Biochemist: The target is a cupin from Bacillaceae, or possibly one domain of it: MKTESPTNIDFITIEQEGIVGYHKAPVPQLFLVVEGKGWVEGENKQRVTIKSGQGVFWNKGEGHLSGSEMGLTALILQSEELVSPLG

The starting minibinder is: DNNYGVTTISVYIKKLPDGRYLVRIRMPDGTVFEIIGTKDELKEIVKELEKIEDENREEKIIAIALLIAALLFDGFDIEEFIEEVLKLLKAFQ

Folding the sequences together gives this model.
């Protein structure tokens, strides 16, 4: 988001046992947990736990899904020029 | 996509060639607001949105916080942007 590229910012709430279904990132995407904890799963099908203050970066075209057993809130940033802040 | 138990508030922002911003806000109930204006004009609209009494007030506050953070932030450290959003959300509690 350093540039003037279009940017989408989502605030999502995943309720208990909620799931964001599988889809491919149409542009680079950062998924950041604000409160609570959950899991993410990429194309390697390995589920990784994430919690408040942690996130995942998906490259353009990467398939992924996420969810939470107990609930979470998260920010999702999407922009063509987004680069991973997660090193 | 088969989302279950997920609600979403979305803010889309794009700077236009003439320097104005196109902003689209989508609420969880499917309501969409689309506005074009300068940063100052958009800030005035945010003030008017804060006055609306609505059963979805908390969701409107979140959308407003996301928009304010996006409009204030020029040239960009993602960590600083995220901190500003969280600060605004806390202030509106």
């Amino acid at each position: 988001m350093k540039t003037e590229s279009p940017t989408n910012i989502d605030f999502i709430t995943i309720e208990q046992e909620g799931i964001v279904g599988y889809h491919k990132a149409p542009v680079p995407q950062l998924f950041l947990v604000v409160e609570g904890k959950g899991w993410v799963e990429g194309e390697n099908k390995q589920r990784v736990t994430i919690k408040s203050g942690q996130g995942v970066f998906w490259n353009k075209g990467e398939g992924h899904l996420s969810g939470s057993e107990m609930g979470l809130t998260a920010l999702i940033l999407q922009s063509e020029e987004l680069v991973s802040p997660l090193g | 996509d088969n989302n279950y138990g997920v609600t979403t508030i979305s803010v889309y922002i794009k700077k236009l060639p003439d320097g104005r911003y196109l902003v689209r806000i989508r609420m969880p109930d499917g309501t969409v607001f689309e506005i074009i204006g300068t940063k100052d004009e958009l800030k005035e609209i945010v003030k008017e949105l804060e006055k609306i009494e609505d059963e979805n007030r908390e969701e409107k506050i979140i959308a407003i916080a996301l928009l304010i953070a996006a409009l204030l932030f020029d040239g960009f450290d993602i960590e600083e942007f995220i901190e500003e959003v969280l600060k605004l959300l806390k202030a509106f509690q």

Structural biologist: All the structures and binding effects here are computed, not measured.

Biochemist: Is binding preserved in the binder's N2→S, I9→L mutant?

Structural biologist: Yes, essentially preserved in the prediction. Loop position 2 only grazes target I19 and G21 either way. Position 9, in the binder's first strand, keeps its backbone hydrogen bond to target F11, which either side chain can support. The starting design remains the parent, meaning the best so far.

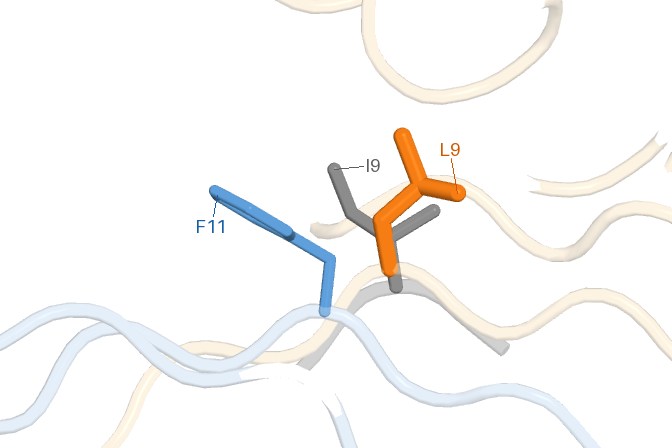
I9→L beside target F11, with the old side chain gray, the new one orange and the target blue. Each close-up shows one of several predicted models, with close polar atoms joined by dashes; the description keeps to bonds found in a majority of the models.

Biochemist: Are V11→N and I82→Y likely to make the binder stickier?

Structural biologist: No, likely far less sticky, so the parent stays. Strand residue N11 adds hydrogen bonds to target N8 and I9. In helix 3, Y82 keeps isoleucine's contact with target L32 and hydrogen-bonds to the backbone of V33 and G53. Binder K15 loses its salt bridge to target E4. The new bonds may not repay the cost of burying polar groups, though neither substitution is isolated.

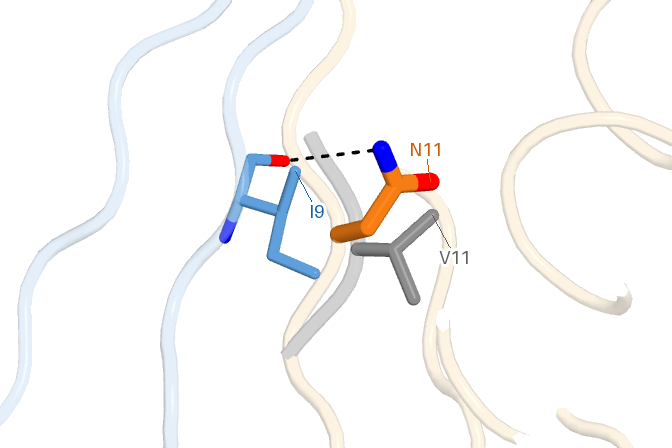
V11→N beside target I9.

Biochemist: Do V11→L and A65→L compromise binding relative to the parent?

Structural biologist: No, they're a predicted improvement, and this mutant becomes the parent. L11 keeps the backbone bond to target I9. In helix 2, A65 has no steady contact, whereas L65 reaches target F11, and binder I61 now joins it. Covering that aromatic ring with hydrophobic side chains plausibly helps, but L11 may contribute too.

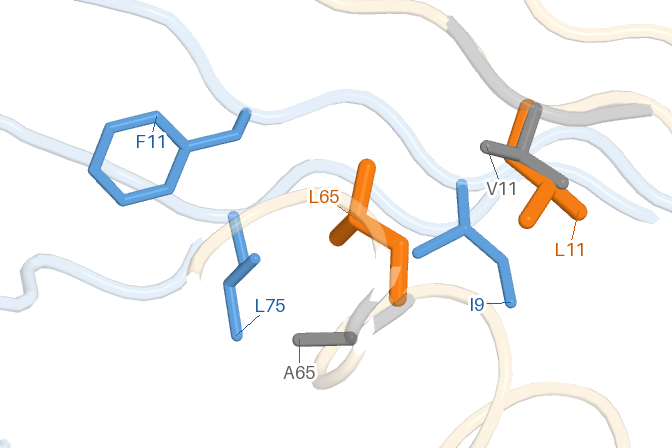
V11→L and A65→L with target I9, F11 and L75.

Biochemist: What are G75→E and F81→L likely to do to binding?

Structural biologist: Likely nothing, and the parent stays. Loop position 75 loses a faint contact with target K2, and position 81 in helix 3 lets go of target L77. A salt bridge appears between binder R57 and target E35, perhaps offsetting those losses.

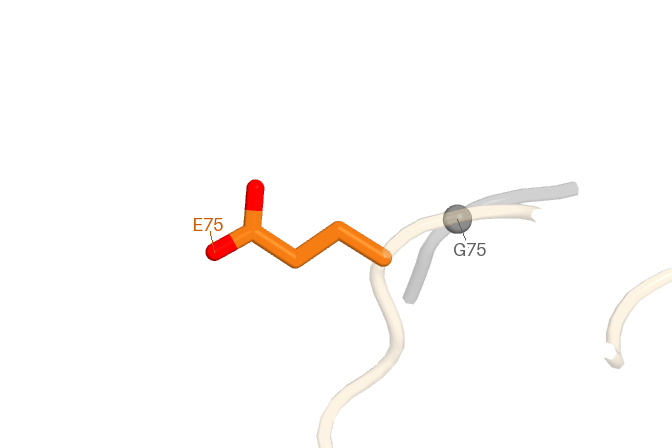
G75→E, with the old binder overlaid on the new pose and no target residue near enough to draw.

Biochemist: Is binding preserved with D1→N and I78→L?

Structural biologist: Yes, the model has it about level, so neither is kept. The binder's first residue loses its contact with target H23, apparently a dispensable one. In helix 3, leucine rests against target M1 and P85 just as isoleucine does.

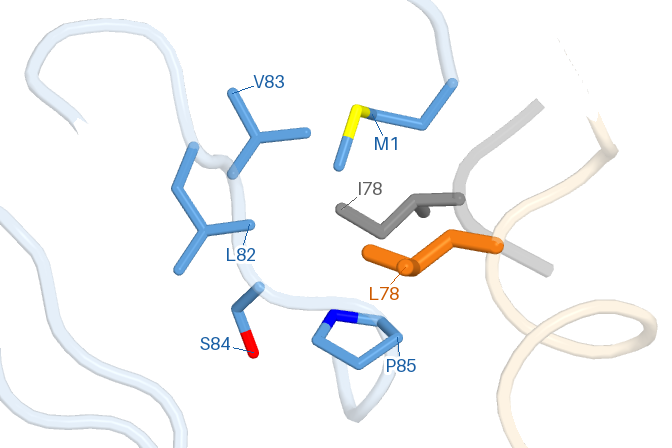
I78→L with target M1, V83 and P85.

Biochemist: Are I13→L and I68→L likely to make it stickier?

Structural biologist: No, likely unchanged, and the parent stands. Strand residue L13 loses its packing against target T7 but keeps their backbone bond. In helix 2, L68 holds target L75 and releases I9, which binder L65 picks up. The hydrophobic contacts seem mostly to be redistributed.

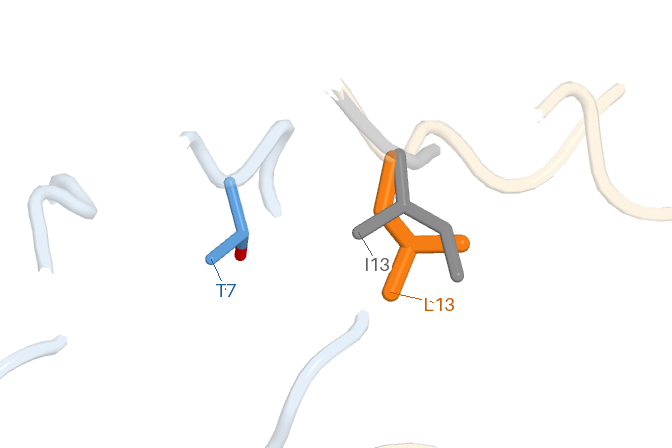
I13→L beside target T7.

Biochemist: Do T7→H and K15→H compromise binding?

Structural biologist: No, the mutant is predicted to match the parent, which stays. Both sit in the first strand. H7 keeps the backbone bond to target T13 and adds a hydrogen bond to E15, while H15 replaces the salt bridge to target E4 with a hydrogen bond. Such polar contacts compete with water, which may limit their value.

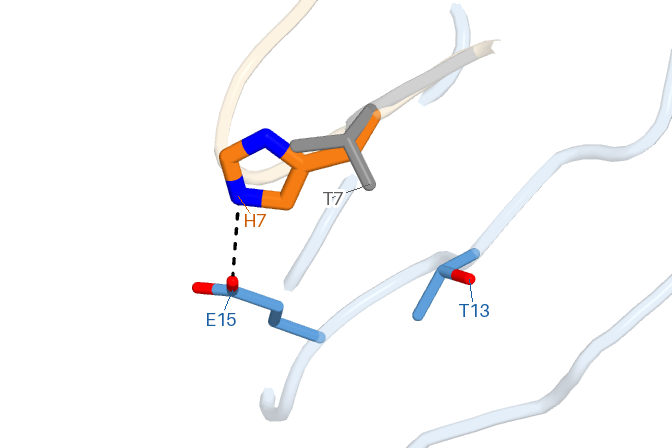
T7→H with target T13 and E15.

Biochemist: What are I78→E and F92→M likely to do?

Structural biologist: Likely enhance binding, and both go into the new parent. E78 keeps target M1 but loses P85. Late in helix 3, F92 has no steady contact, whereas the flexible M92 reaches target F11. Binder L72 also gains a backbone bond to target T3, and binder L89 meets target L75. Fuller cover of F11 is an attractive explanation, though the substitutions come as a pair.

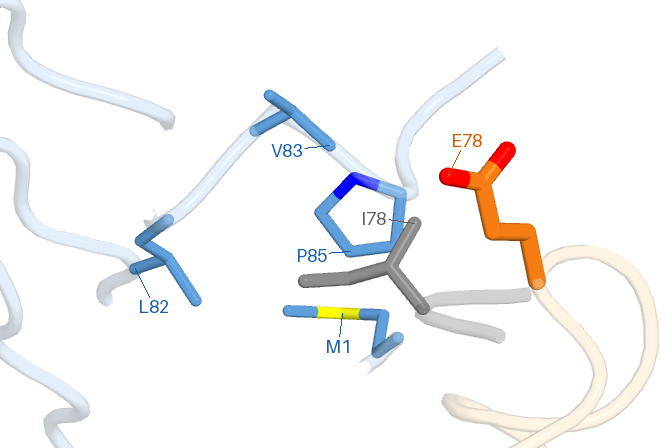
I78→E with target M1, V83 and P85.

Biochemist: Is binding preserved in the K15→Y, F81→Y mutant?

Structural biologist: No, it's reduced in the prediction, so the parent stays. Y15 cannot form the salt bridge to target E4. F81 lies against target M1, L77 and P85, but Y81 merely brushes L77. Its hydroxyl may suit that nonpolar patch poorly, although leucine's tolerance there in an earlier parent suggests that lost contact alone isn't the explanation.

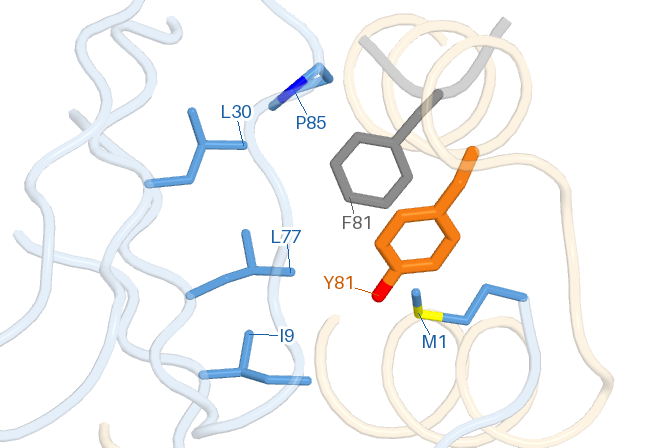
F81→Y with target M1, L77 and P85.

Biochemist: Are Y12→L and E78→K likely to make it stickier?

Structural biologist: No, likely unchanged, and neither is kept. Strand residue L12 largely withdraws from target P6 and N8, while K78 touches M1 and regains P85. Tolerating a reversed charge suggests that the acid at binder position 78 isn't essential.

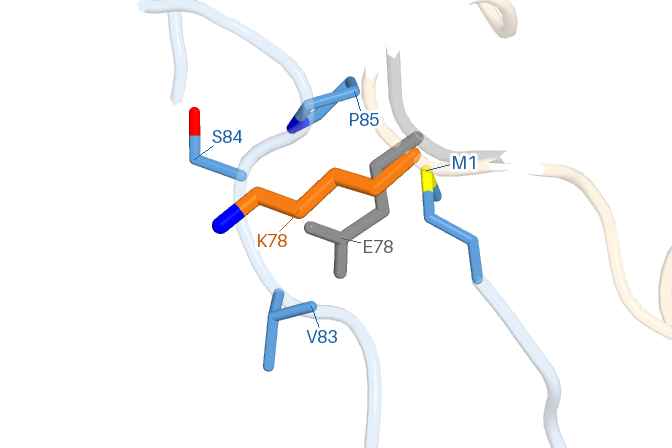
E78→K with target M1, V83 and P85.

Biochemist: Do L72→F and D77→S compromise binding?

Structural biologist: Yes, they compromise predicted binding, and the parent stays. In helix 2, F72 keeps target M1 and L77 and extends to T7 and L82, but the backbone bond to T3 disappears. The ring may push the target's N-terminal segment out of place. Loop position 77 only skims target M1 either way, though serine could affect the binder's own structure.

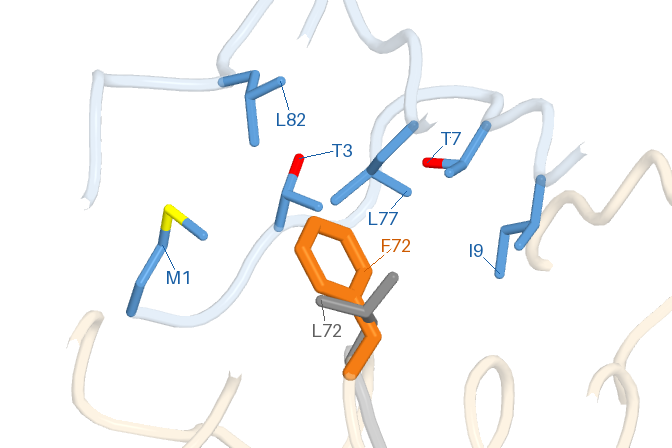
L72→F with target M1, T3, T7, L77 and L82.

Biochemist: What are G5→R and T8→A likely to do?

Structural biologist: Likely nothing, so the parent stays. Loop residue R5 keeps the backbone bond to target E15 and adds a hydrogen bond to the backbone of Q16. In the strand, A8 retains target I12 but loses D10. The effects may cancel, or both may be small.

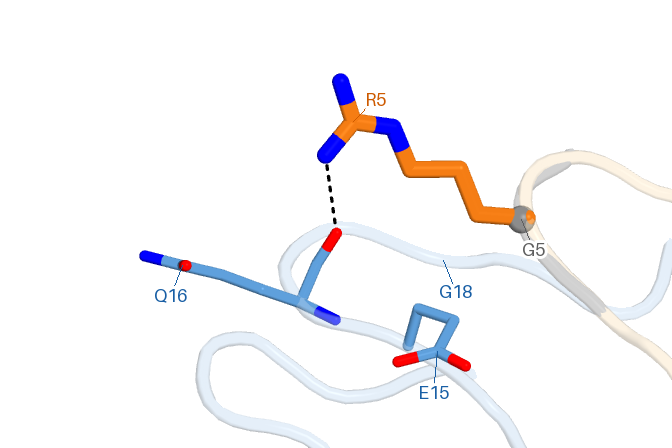
G5→R with target E15 and Q16.

Biochemist: Is binding preserved with L65→M and F73→L?

Structural biologist: Yes, essentially preserved by prediction, with no change of parent. M65 still covers target F11 and also reaches I9 and D10, so another long hydrophobic side chain seems acceptable. At position 73 in helix 2, contact with target T3 and E4 fades. Binder K15 also loses its salt bridge without evident cost.

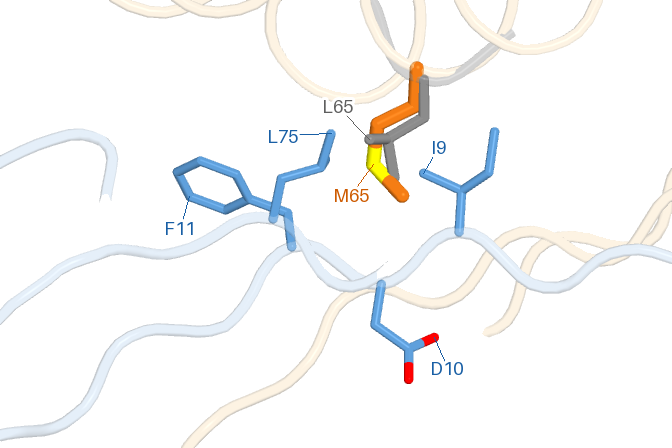
L65→M with target I9, D10 and F11.

Biochemist: Are Y4→L and I61→M likely to make it stickier?

Structural biologist: No, likely less sticky, and both are dropped. Loop residue L4 keeps the backbone bond to target I19, and M61 still touches target F11. Binder N2 loses target G21, but that also happens in the previous mutant. The contacts don't explain this decline.

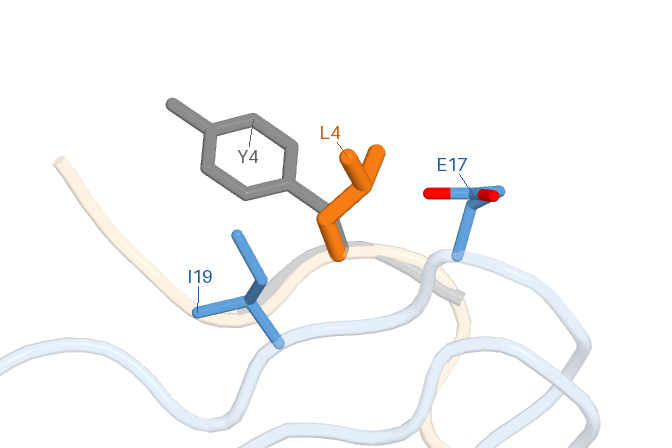
Y4→L with target E17 and I19.

Biochemist: Do A69→R and I82→T compromise binding?

Structural biologist: Yes, severely in the prediction, so the parent stays. In helix 2, A69 just grazes target I9, whereas R69 presses against T7 and I9 and hydrogen-bonds to the T3 backbone. T82 keeps target L32 but loses P85 and L86. A bulky charge beside I9 and a hydroxyl beside L32 could each be costly in such nonpolar surroundings.

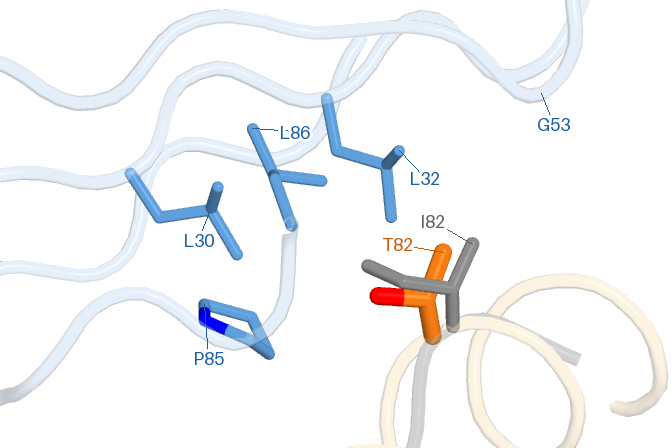
I82→T with target L32, P85 and L86.

Biochemist: What are S10→A and I13→T likely to do?

Structural biologist: Likely nothing, and neither is kept. A10 gives up the hydrogen bond to target D10, while T13 retains both its backbone bond and its packing with target T7. This stretch of strand seems to rely mainly on its backbone.

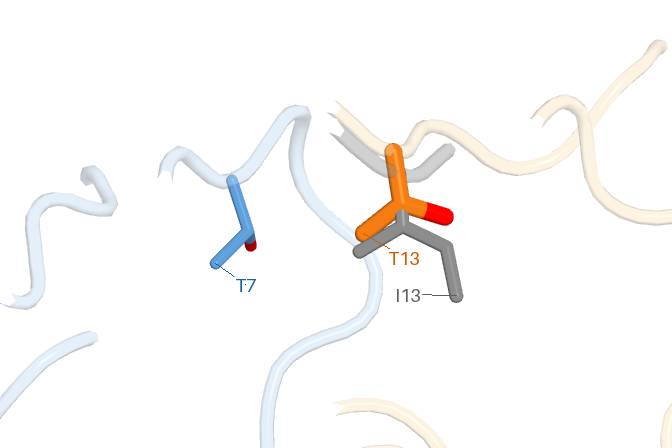
I13→T beside target T7.

Biochemist: Is binding preserved in the Y12→R, I82→V mutant?

Structural biologist: Yes, it's predicted to be about equal, so the parent stays. R12 loses target P6 but hydrogen-bonds to N8. V82 keeps target L32 and P85, losing L86. Valine resembles threonine in shape, which hints that position 82 needs to be nonpolar, though their partner substitutions differ.

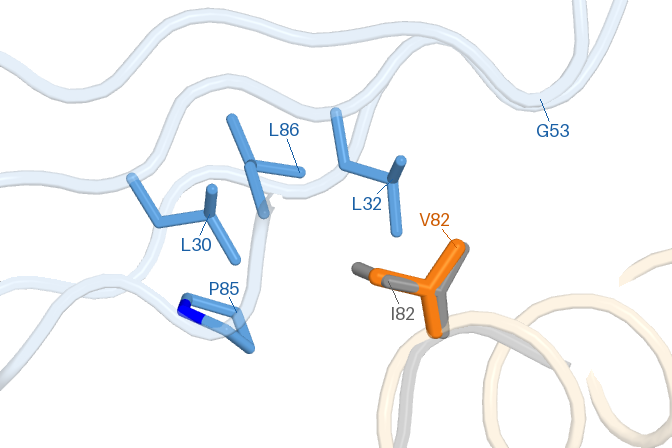
I82→V with target L32, P85 and L86.

Biochemist: Are I61→W and L65→I likely to make it stickier?

Structural biologist: No, likely less sticky, and the parent stands. Both positions lose target F11, which binder I62 and L66 contact instead. Binder L72 also loses target M1 and its backbone bond to T3. The bulky tryptophan or the beta-branched isoleucine may shift how helix 2 sits.

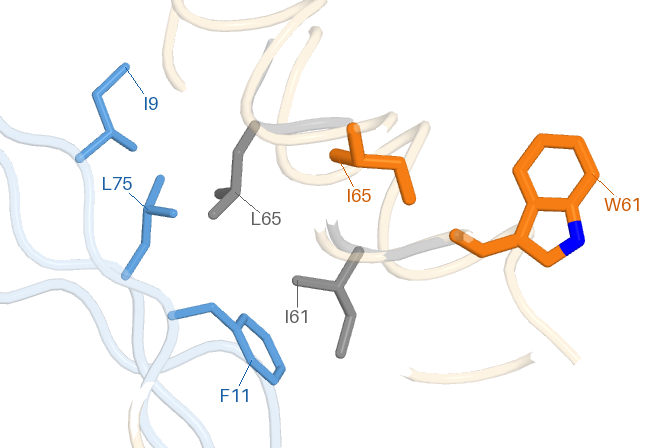
L65→I and I61→W with target I9, F11 and L75.

Biochemist: Do N2→L and L89→A compromise binding?

Structural biologist: Yes, predicted binding falls, so neither is kept. L2 loosens the contact with target G21. In helix 3, L89 spans target F11, V34 and L75, but alanine reaches only V34. A gap in that hydrophobic cluster is the likelier cause, since other mutants lose G21 without penalty.

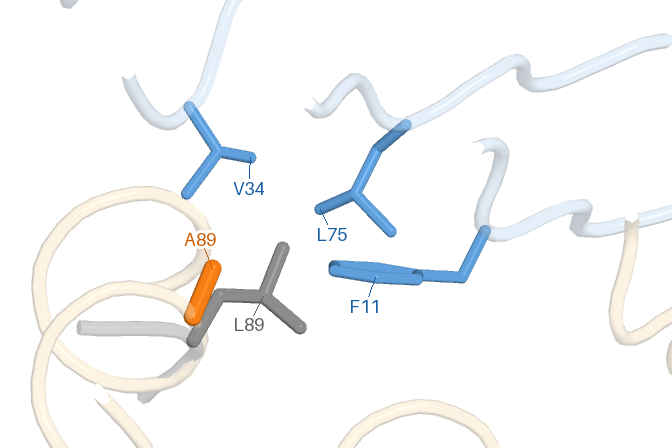
L89→A with target F11, V34 and L75.

Biochemist: Which design is best overall?

Structural biologist: The one carrying V11→L, A65→L, I78→E and F92→M. Its predicted binding is far better than the starting design's, and its interface is modelled with confidence.

Its sequence is: DNNYGVTTISLYIKKLPDGRYLVRIRMPDGTVFEIIGTKDELKEIVKELEKIEDENREEKIIAILLLIAALLFDGFDEEEFIEEVLKLLKAMQ

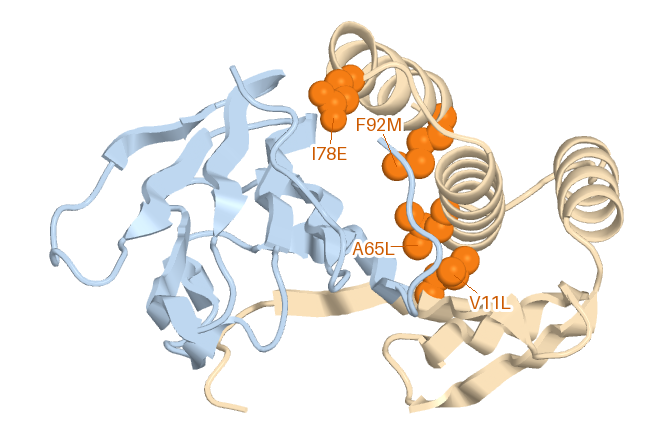
The final complex, with the target pale blue, the binder pale orange and the side chains that differ from the start as orange spheres.

Biochemist: What does this target want from a binder?

Structural biologist: The predictions favor a paired strand backed by hydrophobic helices. Binder positions 7, 9, 11 and 13 bond through their backbones to target T13, F11, I9 and T7, and most side-chain changes along that strand are tolerated. Target F11 is best surrounded by aliphatic side chains: isoleucine at binder position 61, leucine or methionine at 65, leucine at 89 and methionine at 92. The predictions also favor leucine at 11, isoleucine or valine at 82 against target L32, and L72 and F81 against target M1 and L77. Position 78 accepts either charge.

The features to avoid, each inferred from paired substitutions, are polar groups at binder positions 11, 81 and 82, a bulky charge at 69, large rings at 61 and 72, and a short side chain at 89. Extra hydrogen bonds alone bring no predicted gain, and the modelled improvements both come with closer hydrophobic cover of target F11.